Client: How does a binder grip a helical surface where arginines and glutamines lie among greasy side chains? Covering charged and polar groups costs them their water, so something has to compensate.

Consultant: That is the problem at this site on a PE family protein from Streptacidiphilus, and the sequence used may be a single domain of it. The structures here are computed models, so every effect on binding is a prediction rather than a measurement.

Client: The target sequence is: MSVGGPSILAVADALPLPSDLIELQRALHAARQAVEDYGNKVAAERRELFPGEDQWRERAVWPEDGPERAELTRLRAERDTFALQIRQHPVMQQALAEGCGKETQFALQKAGRENADGEA

The starting nanobody is: QVQLVESGGGLVQAGGSLRLSCAASRSISSIEIMGWYRQAPGKQRELVADIFSDGKTKYADSVKGRFTIARDNAKNTAYLQMNSLKPEDTAVYYCNAVIDDGGNDLLWGQGTQVTVSS

Consultant: Numbering runs sequentially along each chain, with no antibody scheme. Replacements are always in the binder, and each variant is compared with the reference, the best design so far.

Client: What happens with D50Y in CDR2 and I99Q in CDR3?

Consultant: The variant is predicted to bind far worse. In the reference, binder D50 forms a salt bridge with target R87, and the backbone of binder I99 hydrogen bonds to target R32. No reliable pose emerges, so the new contacts are unknown. Tyrosine removes a charge opposite an arginine, a plausible cause, but either replacement could be responsible.

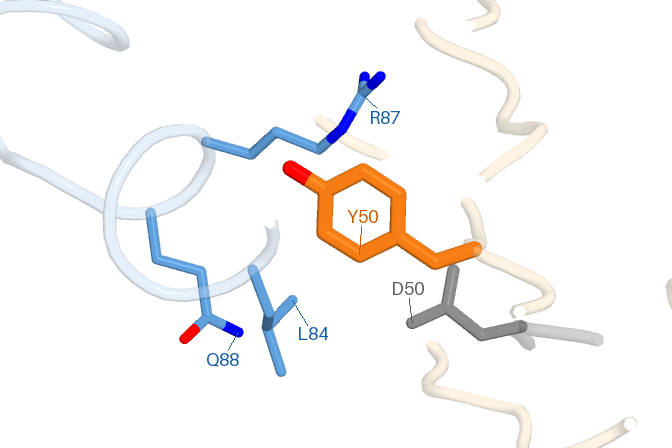
D50Y near target L84, R87 and Q88, with the old side chain gray, the new one orange and target residues blue. Only one of the repeated predictions is pictured each time, with dashes for its possible hydrogen bonds; a bond that most other predictions lack is treated as absent in the text.

Client: And E32W in CDR1 with L106D in CDR3?

Consultant: That ranks far worse, with no trustworthy placement. Binder E32 normally bridges to target R32 and R79, while binder L106 rests against target R87. Tryptophan gives up those charge pairs and aspartate gives up a nonpolar surface. Both losses could matter.

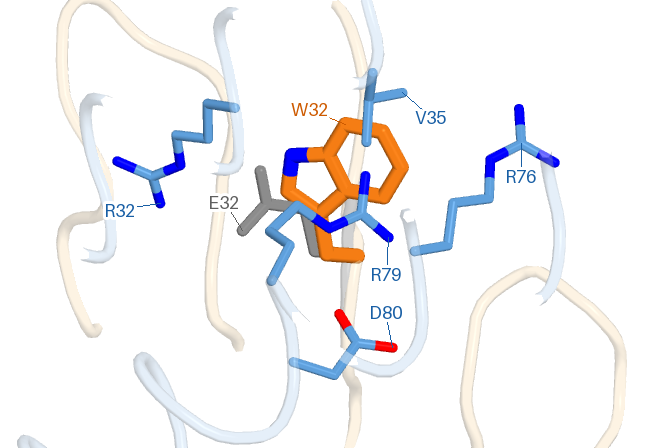
E32W laid onto the reference pose, near target R32, R79 and D80.

Client: What about D105E in CDR3?

Consultant: It is expected to be a much weaker binder. Binder D105 hydrogen bonds to target Q25 and Q109 and forms a salt bridge with target R32. Glutamate keeps the charge, yet the model cannot settle on a pose. I infer that its extra methylene makes it too long for this spot.

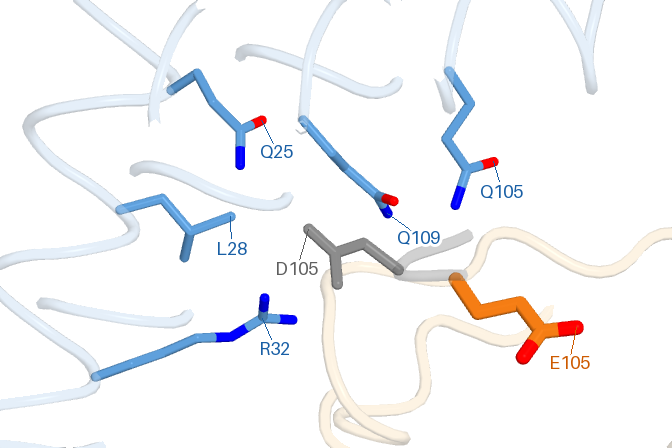
D105E among target Q25, L28, R32, Q105 and Q109.

Client: How does L106K fare?

Consultant: It is predicted to destabilize the complex severely, leaving the docking uncertain. Binder L106 lies against target R87, and its backbone hydrogen bonds to target Q105. Lysine could still offer that backbone bond, so the likelier trouble is losing leucine's branched, greasy shape and putting a positive charge beside an arginine.

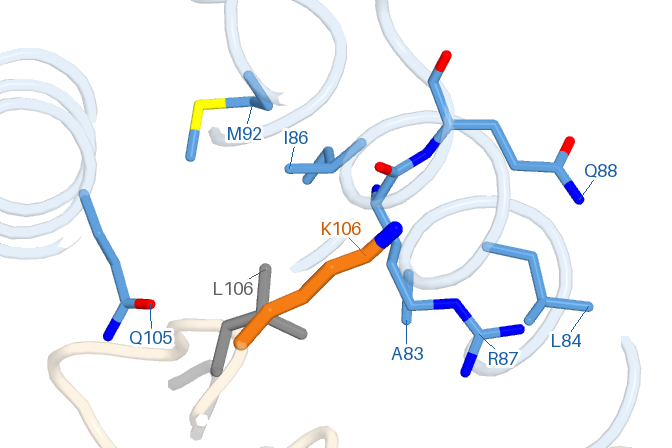
L106K laid onto the reference pose, near target I86, R87 and Q105.

Client: Take V98L and D100A, both in CDR3.

Consultant: The modelled interface deteriorates sharply, and no dependable pose remains. Binder V98 only grazes target R32 and A83, while binder D100 leans on target R32. Leucine might crowd the loop, or alanine might deprive the arginine of an acidic neighbour. The pair cannot distinguish these explanations.

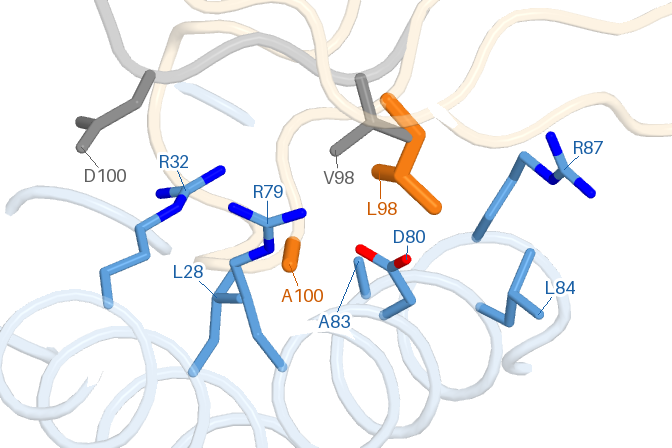
V98L and D100A laid onto the reference pose, near target R32, R79 and A83.

Client: What of I33Y in CDR1 with D50N?

Consultant: Together they rank far worse, without a credible binding geometry. Binder I33 sits against target D80 and L84, where a tyrosine ring may be too bulky. Asparagine keeps the shape of binder D50 but lacks the charge for its salt bridge to target R87.

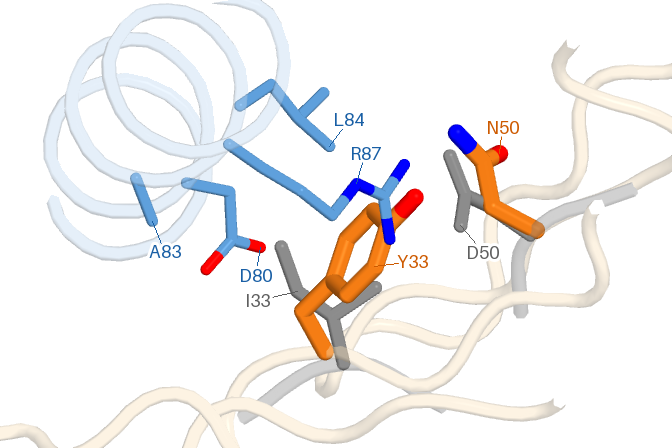
I33Y and D50N laid onto the reference pose, near target D80, L84 and R87.

Client: And G103H with N104T, in CDR3?

Consultant: This variant is predicted to bind better and becomes the reference. Binder G103 only brushed target Q109, whereas H103 makes a backbone hydrogen bond to it. Binder T104, like the asparagine before it, hardly meets target Q105 and Q109. Elsewhere, binder D100 gains a salt bridge to target R32. Since the gains involve backbone and an unchanged residue, the loop probably settles differently, though neither replacement can take the credit alone.

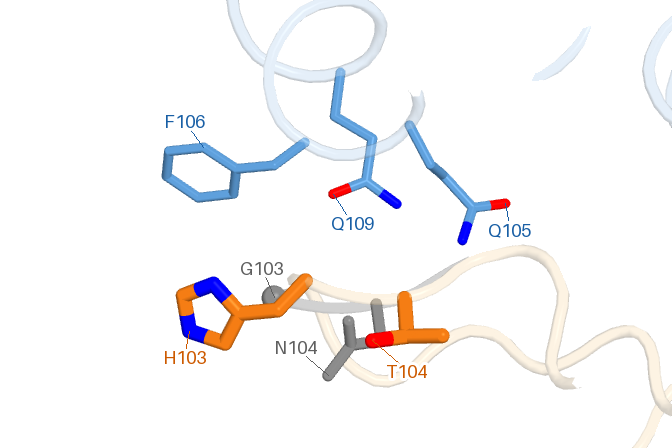
G103H and N104T beside target Q105, F106 and Q109.

Client: With those carried forward, what does D50Y do by itself?

Consultant: It is predicted to bind far worse, with no reliable pose. So this replacement needs no help from I99Q to do damage. Binder D50 offers target R87 a compact, negative partner, and a large neutral ring presumably cannot stand in for it. Lost charge and added bulk may both contribute.

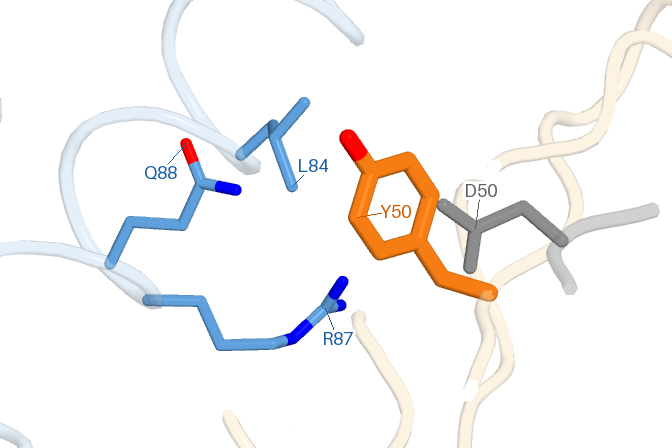
D50Y near target L84, R87 and Q88.

Client: What about E32P?

Consultant: A much weaker binder is expected, and its placement is unresolved. Binder E32 lies close to the like charge of target D80, but its salt bridges to target R32 and R79 may well outweigh that repulsion. Proline removes the bridges and the packing against R79, and could also distort CDR1.

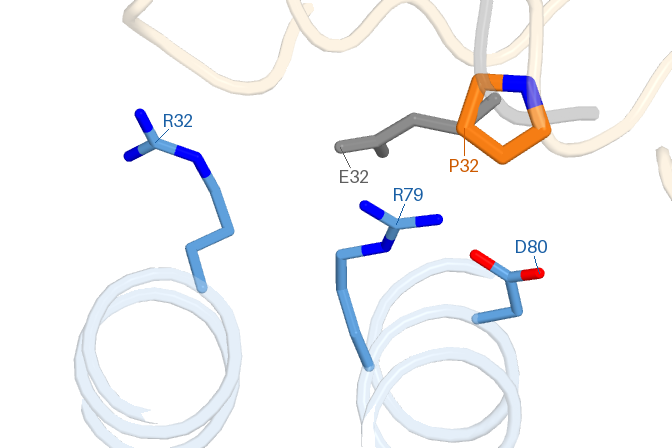
E32P near target R32, R79 and D80.

Client: How does D100T compare?

Consultant: It ranks far worse. In this reference, binder D100 both packs against target R32 and forms a salt bridge with it. Threonine is small and polar but uncharged, and the variant has no convincing pose. That suggests the acid matters here, which would also fit the earlier variant containing D100A.

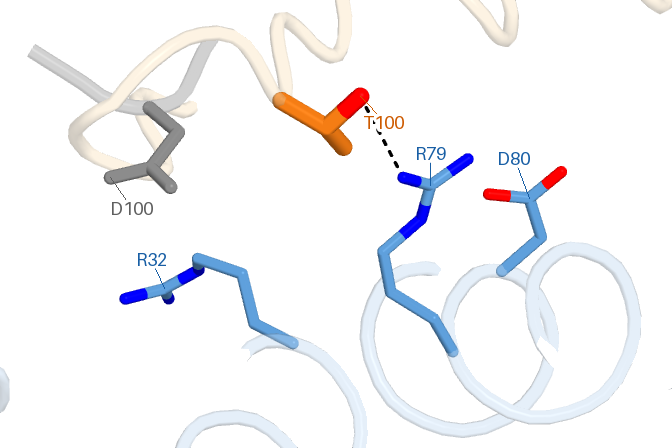
D100T near target R32, R79 and D80.

Client: And G102L with L106G, both in CDR3?

Consultant: The pair is predicted to destabilize the complex greatly, and the model cannot place it with confidence. Binder G102 merely skims target Q109, while binder L106 now nestles against both target R87 and Q105. Glycine would remove that packing and loosen the loop. The effect of leucine at 102 cannot be separated out.

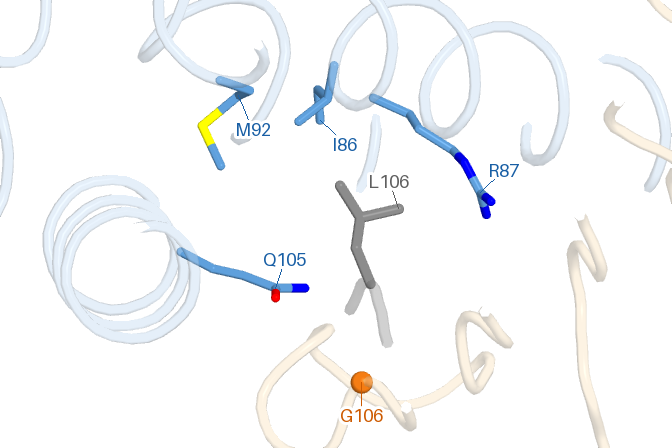
L106G near target I86, R87, M92 and Q105.

Client: What do I33K and H103K give?

Consultant: The modelled interface deteriorates badly, with no secure pose. Lysine at binder position 33 might seem a partner for target D80, but it replaces an isoleucine that also covers target L84. Binder H103 bonds to target Q109 through its backbone, which lysine could also do. Adding positive charges against an arginine-rich surface may be the shared difficulty.

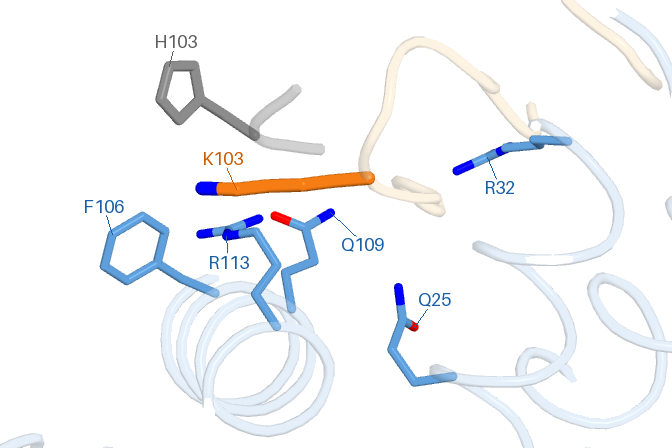
H103K laid onto the reference pose, near target F106, Q109 and R113.

Client: Consider D50N with G102A.

Consultant: That is expected to be a far weaker binder, and no pose is dependable. Binder G102 has only its faint contact with target Q109 to lose, whereas neutralizing binder D50 forfeits the salt bridge to target R87. I suspect the latter, although alanine could also alter the loop.

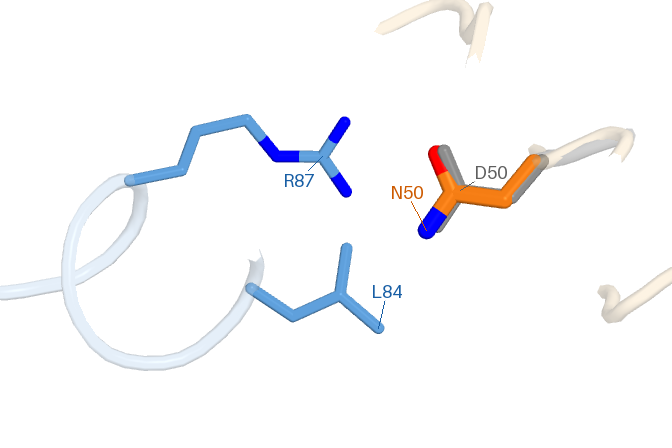
D50N laid onto the reference pose, near target L84 and R87.

Client: What happens with D105T?

Consultant: It ranks about the same, and the reference stays as it is. The hydrogen bonds from binder D105 to target Q25 and Q109 disappear, along with its salt bridge to target R32 and its packing on Q109. T105 instead makes a backbone hydrogen bond to target Q105. The contacts do not fully explain the tie. Alongside D105E, it suggests that compact size counts for more than charge here.

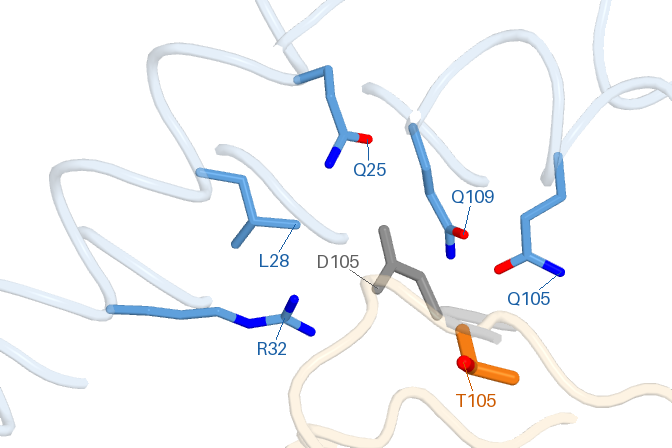
D105T among target Q25, L28, R32, Q105 and Q109.

Client: And D50N with F52I, both in CDR2?

Consultant: Binding is predicted to be far worse, with the docking left in doubt. Binder F52 lays its ring against target D80 and L84. Isoleucine stays hydrophobic but lacks that broad, flat face. With the salt bridge from binder D50 to target R87 also removed, this variant cannot say whether isoleucine would be tolerated.

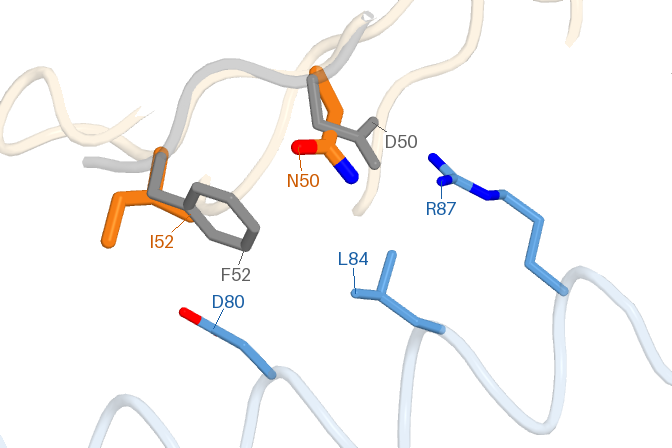
D50N and F52I laid onto the reference pose, near target D80, L84 and R87.

Client: How about E32D with D105Y?

Consultant: The variant ranks far worse and lacks a reliable pose. Aspartate keeps the charge of binder E32 but may not reach both target R32 and R79. Tyrosine at binder position 105 brings a large ring to the spot beside target Q25 and Q109, where even glutamate seems too long. Either could account for it.

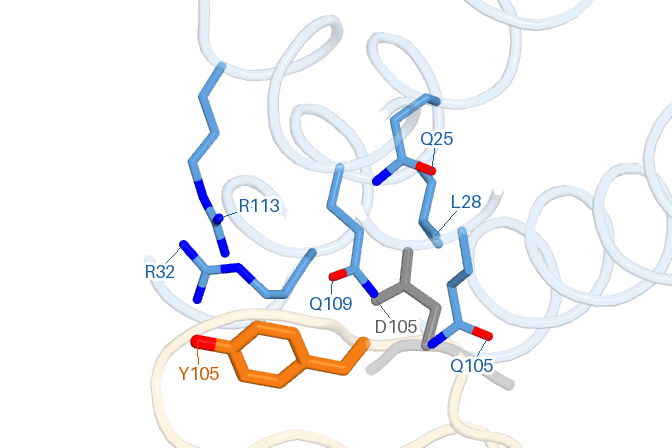
D105Y near target Q25, L28, R32, Q105 and Q109.

Client: What about D105L with L106V?

Consultant: These are predicted to destabilize the complex strongly, and the new contacts cannot be trusted. Leucine at binder position 105 is bulkier than aspartate and offers no side-chain hydrogen bonds to the target's glutamines. Valine at 106 is still greasy, but may be too short to pack against target R87 and Q105.

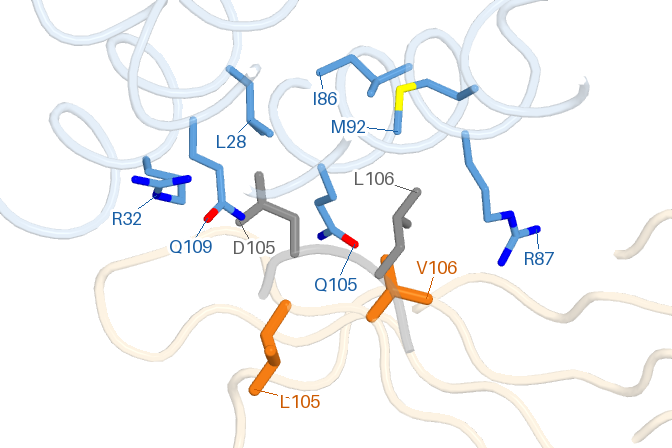
D105L and L106V near target R32, R87, Q105 and Q109.

Client: And F52S?

Consultant: The modelled interface deteriorates drastically, leaving no clear pose. Serine is too small and polar to replace the ring of binder F52 against target D80 and L84. As this replacement comes alone, it supports the inference that a sizeable nonpolar side chain is needed here.

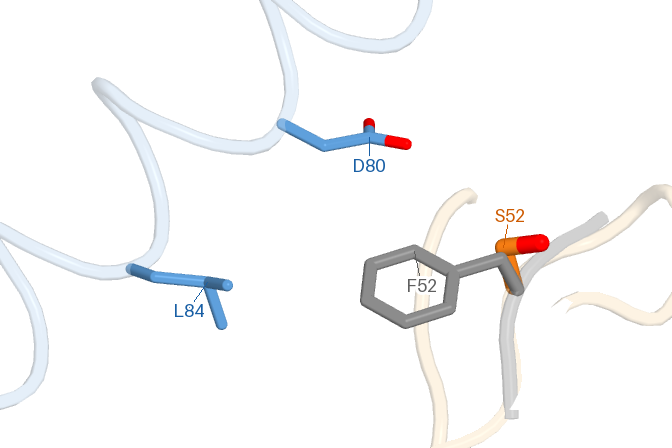
F52S laid onto the reference pose, near target D80 and L84.

Client: What does G102P do?

Consultant: It is predicted to bind far better and becomes the reference. Binder G102 grazed target Q109, and P102 only grazes Q109 and R113, so direct contact explains little. Around it, binder D101 gains a backbone hydrogen bond to target Q109, binder H103 packs against target F106, and binder D105 against target L28. The backbone bonds from H103 to Q109 and from binder L106 to target Q105 are lost, as is the packing of D105 on Q109. Proline restricts the backbone, so it probably holds CDR3 in a shape that fits better. Leucine and alanine here came only with other replacements, so they do not contradict that.

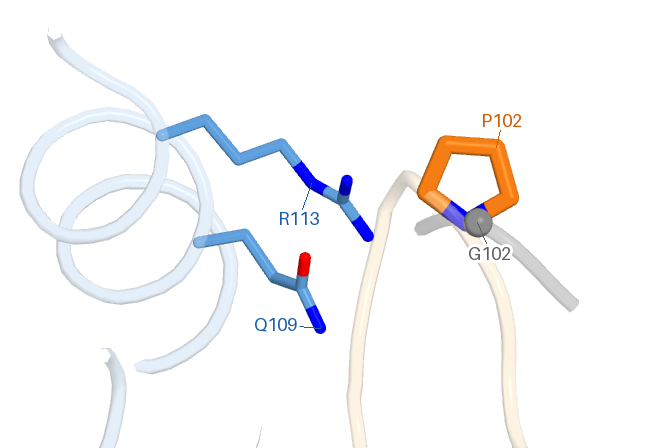
G102P beside target Q109 and R113.

Client: Which design is best overall?

Consultant: The one carrying G102P, G103H and N104T. It ranks far better than the start, and its predicted interface is confident.

Its sequence is: QVQLVESGGGLVQAGGSLRLSCAASRSISSIEIMGWYRQAPGKQRELVADIFSDGKTKYADSVKGRFTIARDNAKNTAYLQMNSLKPEDTAVYYCNAVIDDPHTDLLWGQGTQVTVSS

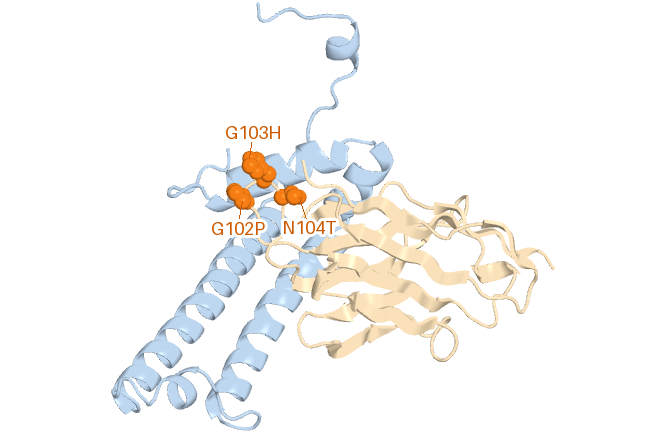
The whole final complex, with the target pale blue, the binder pale orange and the side chains that differ from the start as orange spheres.

Client: So what does this target want from a binder?

Consultant: The predictions favor acids facing its arginines: binder D50 for target R87, binder E32 for target R32 and R79, and binder D100 for target R32. They also favor nonpolar packing, with binder F52 and I33 over target D80 and L84, and binder L106 against target R87, though I33 is never changed alone. Binder Y37, N96 and W108 also surround R87, but no variant tests them.

At binder position 105, the predictions favor a short polar side chain, aspartate or threonine. The gains come from positions 102 to 104, where proline, histidine and threonine appear to shape the loop against target Q105, F106 and Q109. The predictions argue against replacing the acids at 32, 50 and 100, shrinking F52, lengthening the side chain at 105, or putting a positive charge at 106.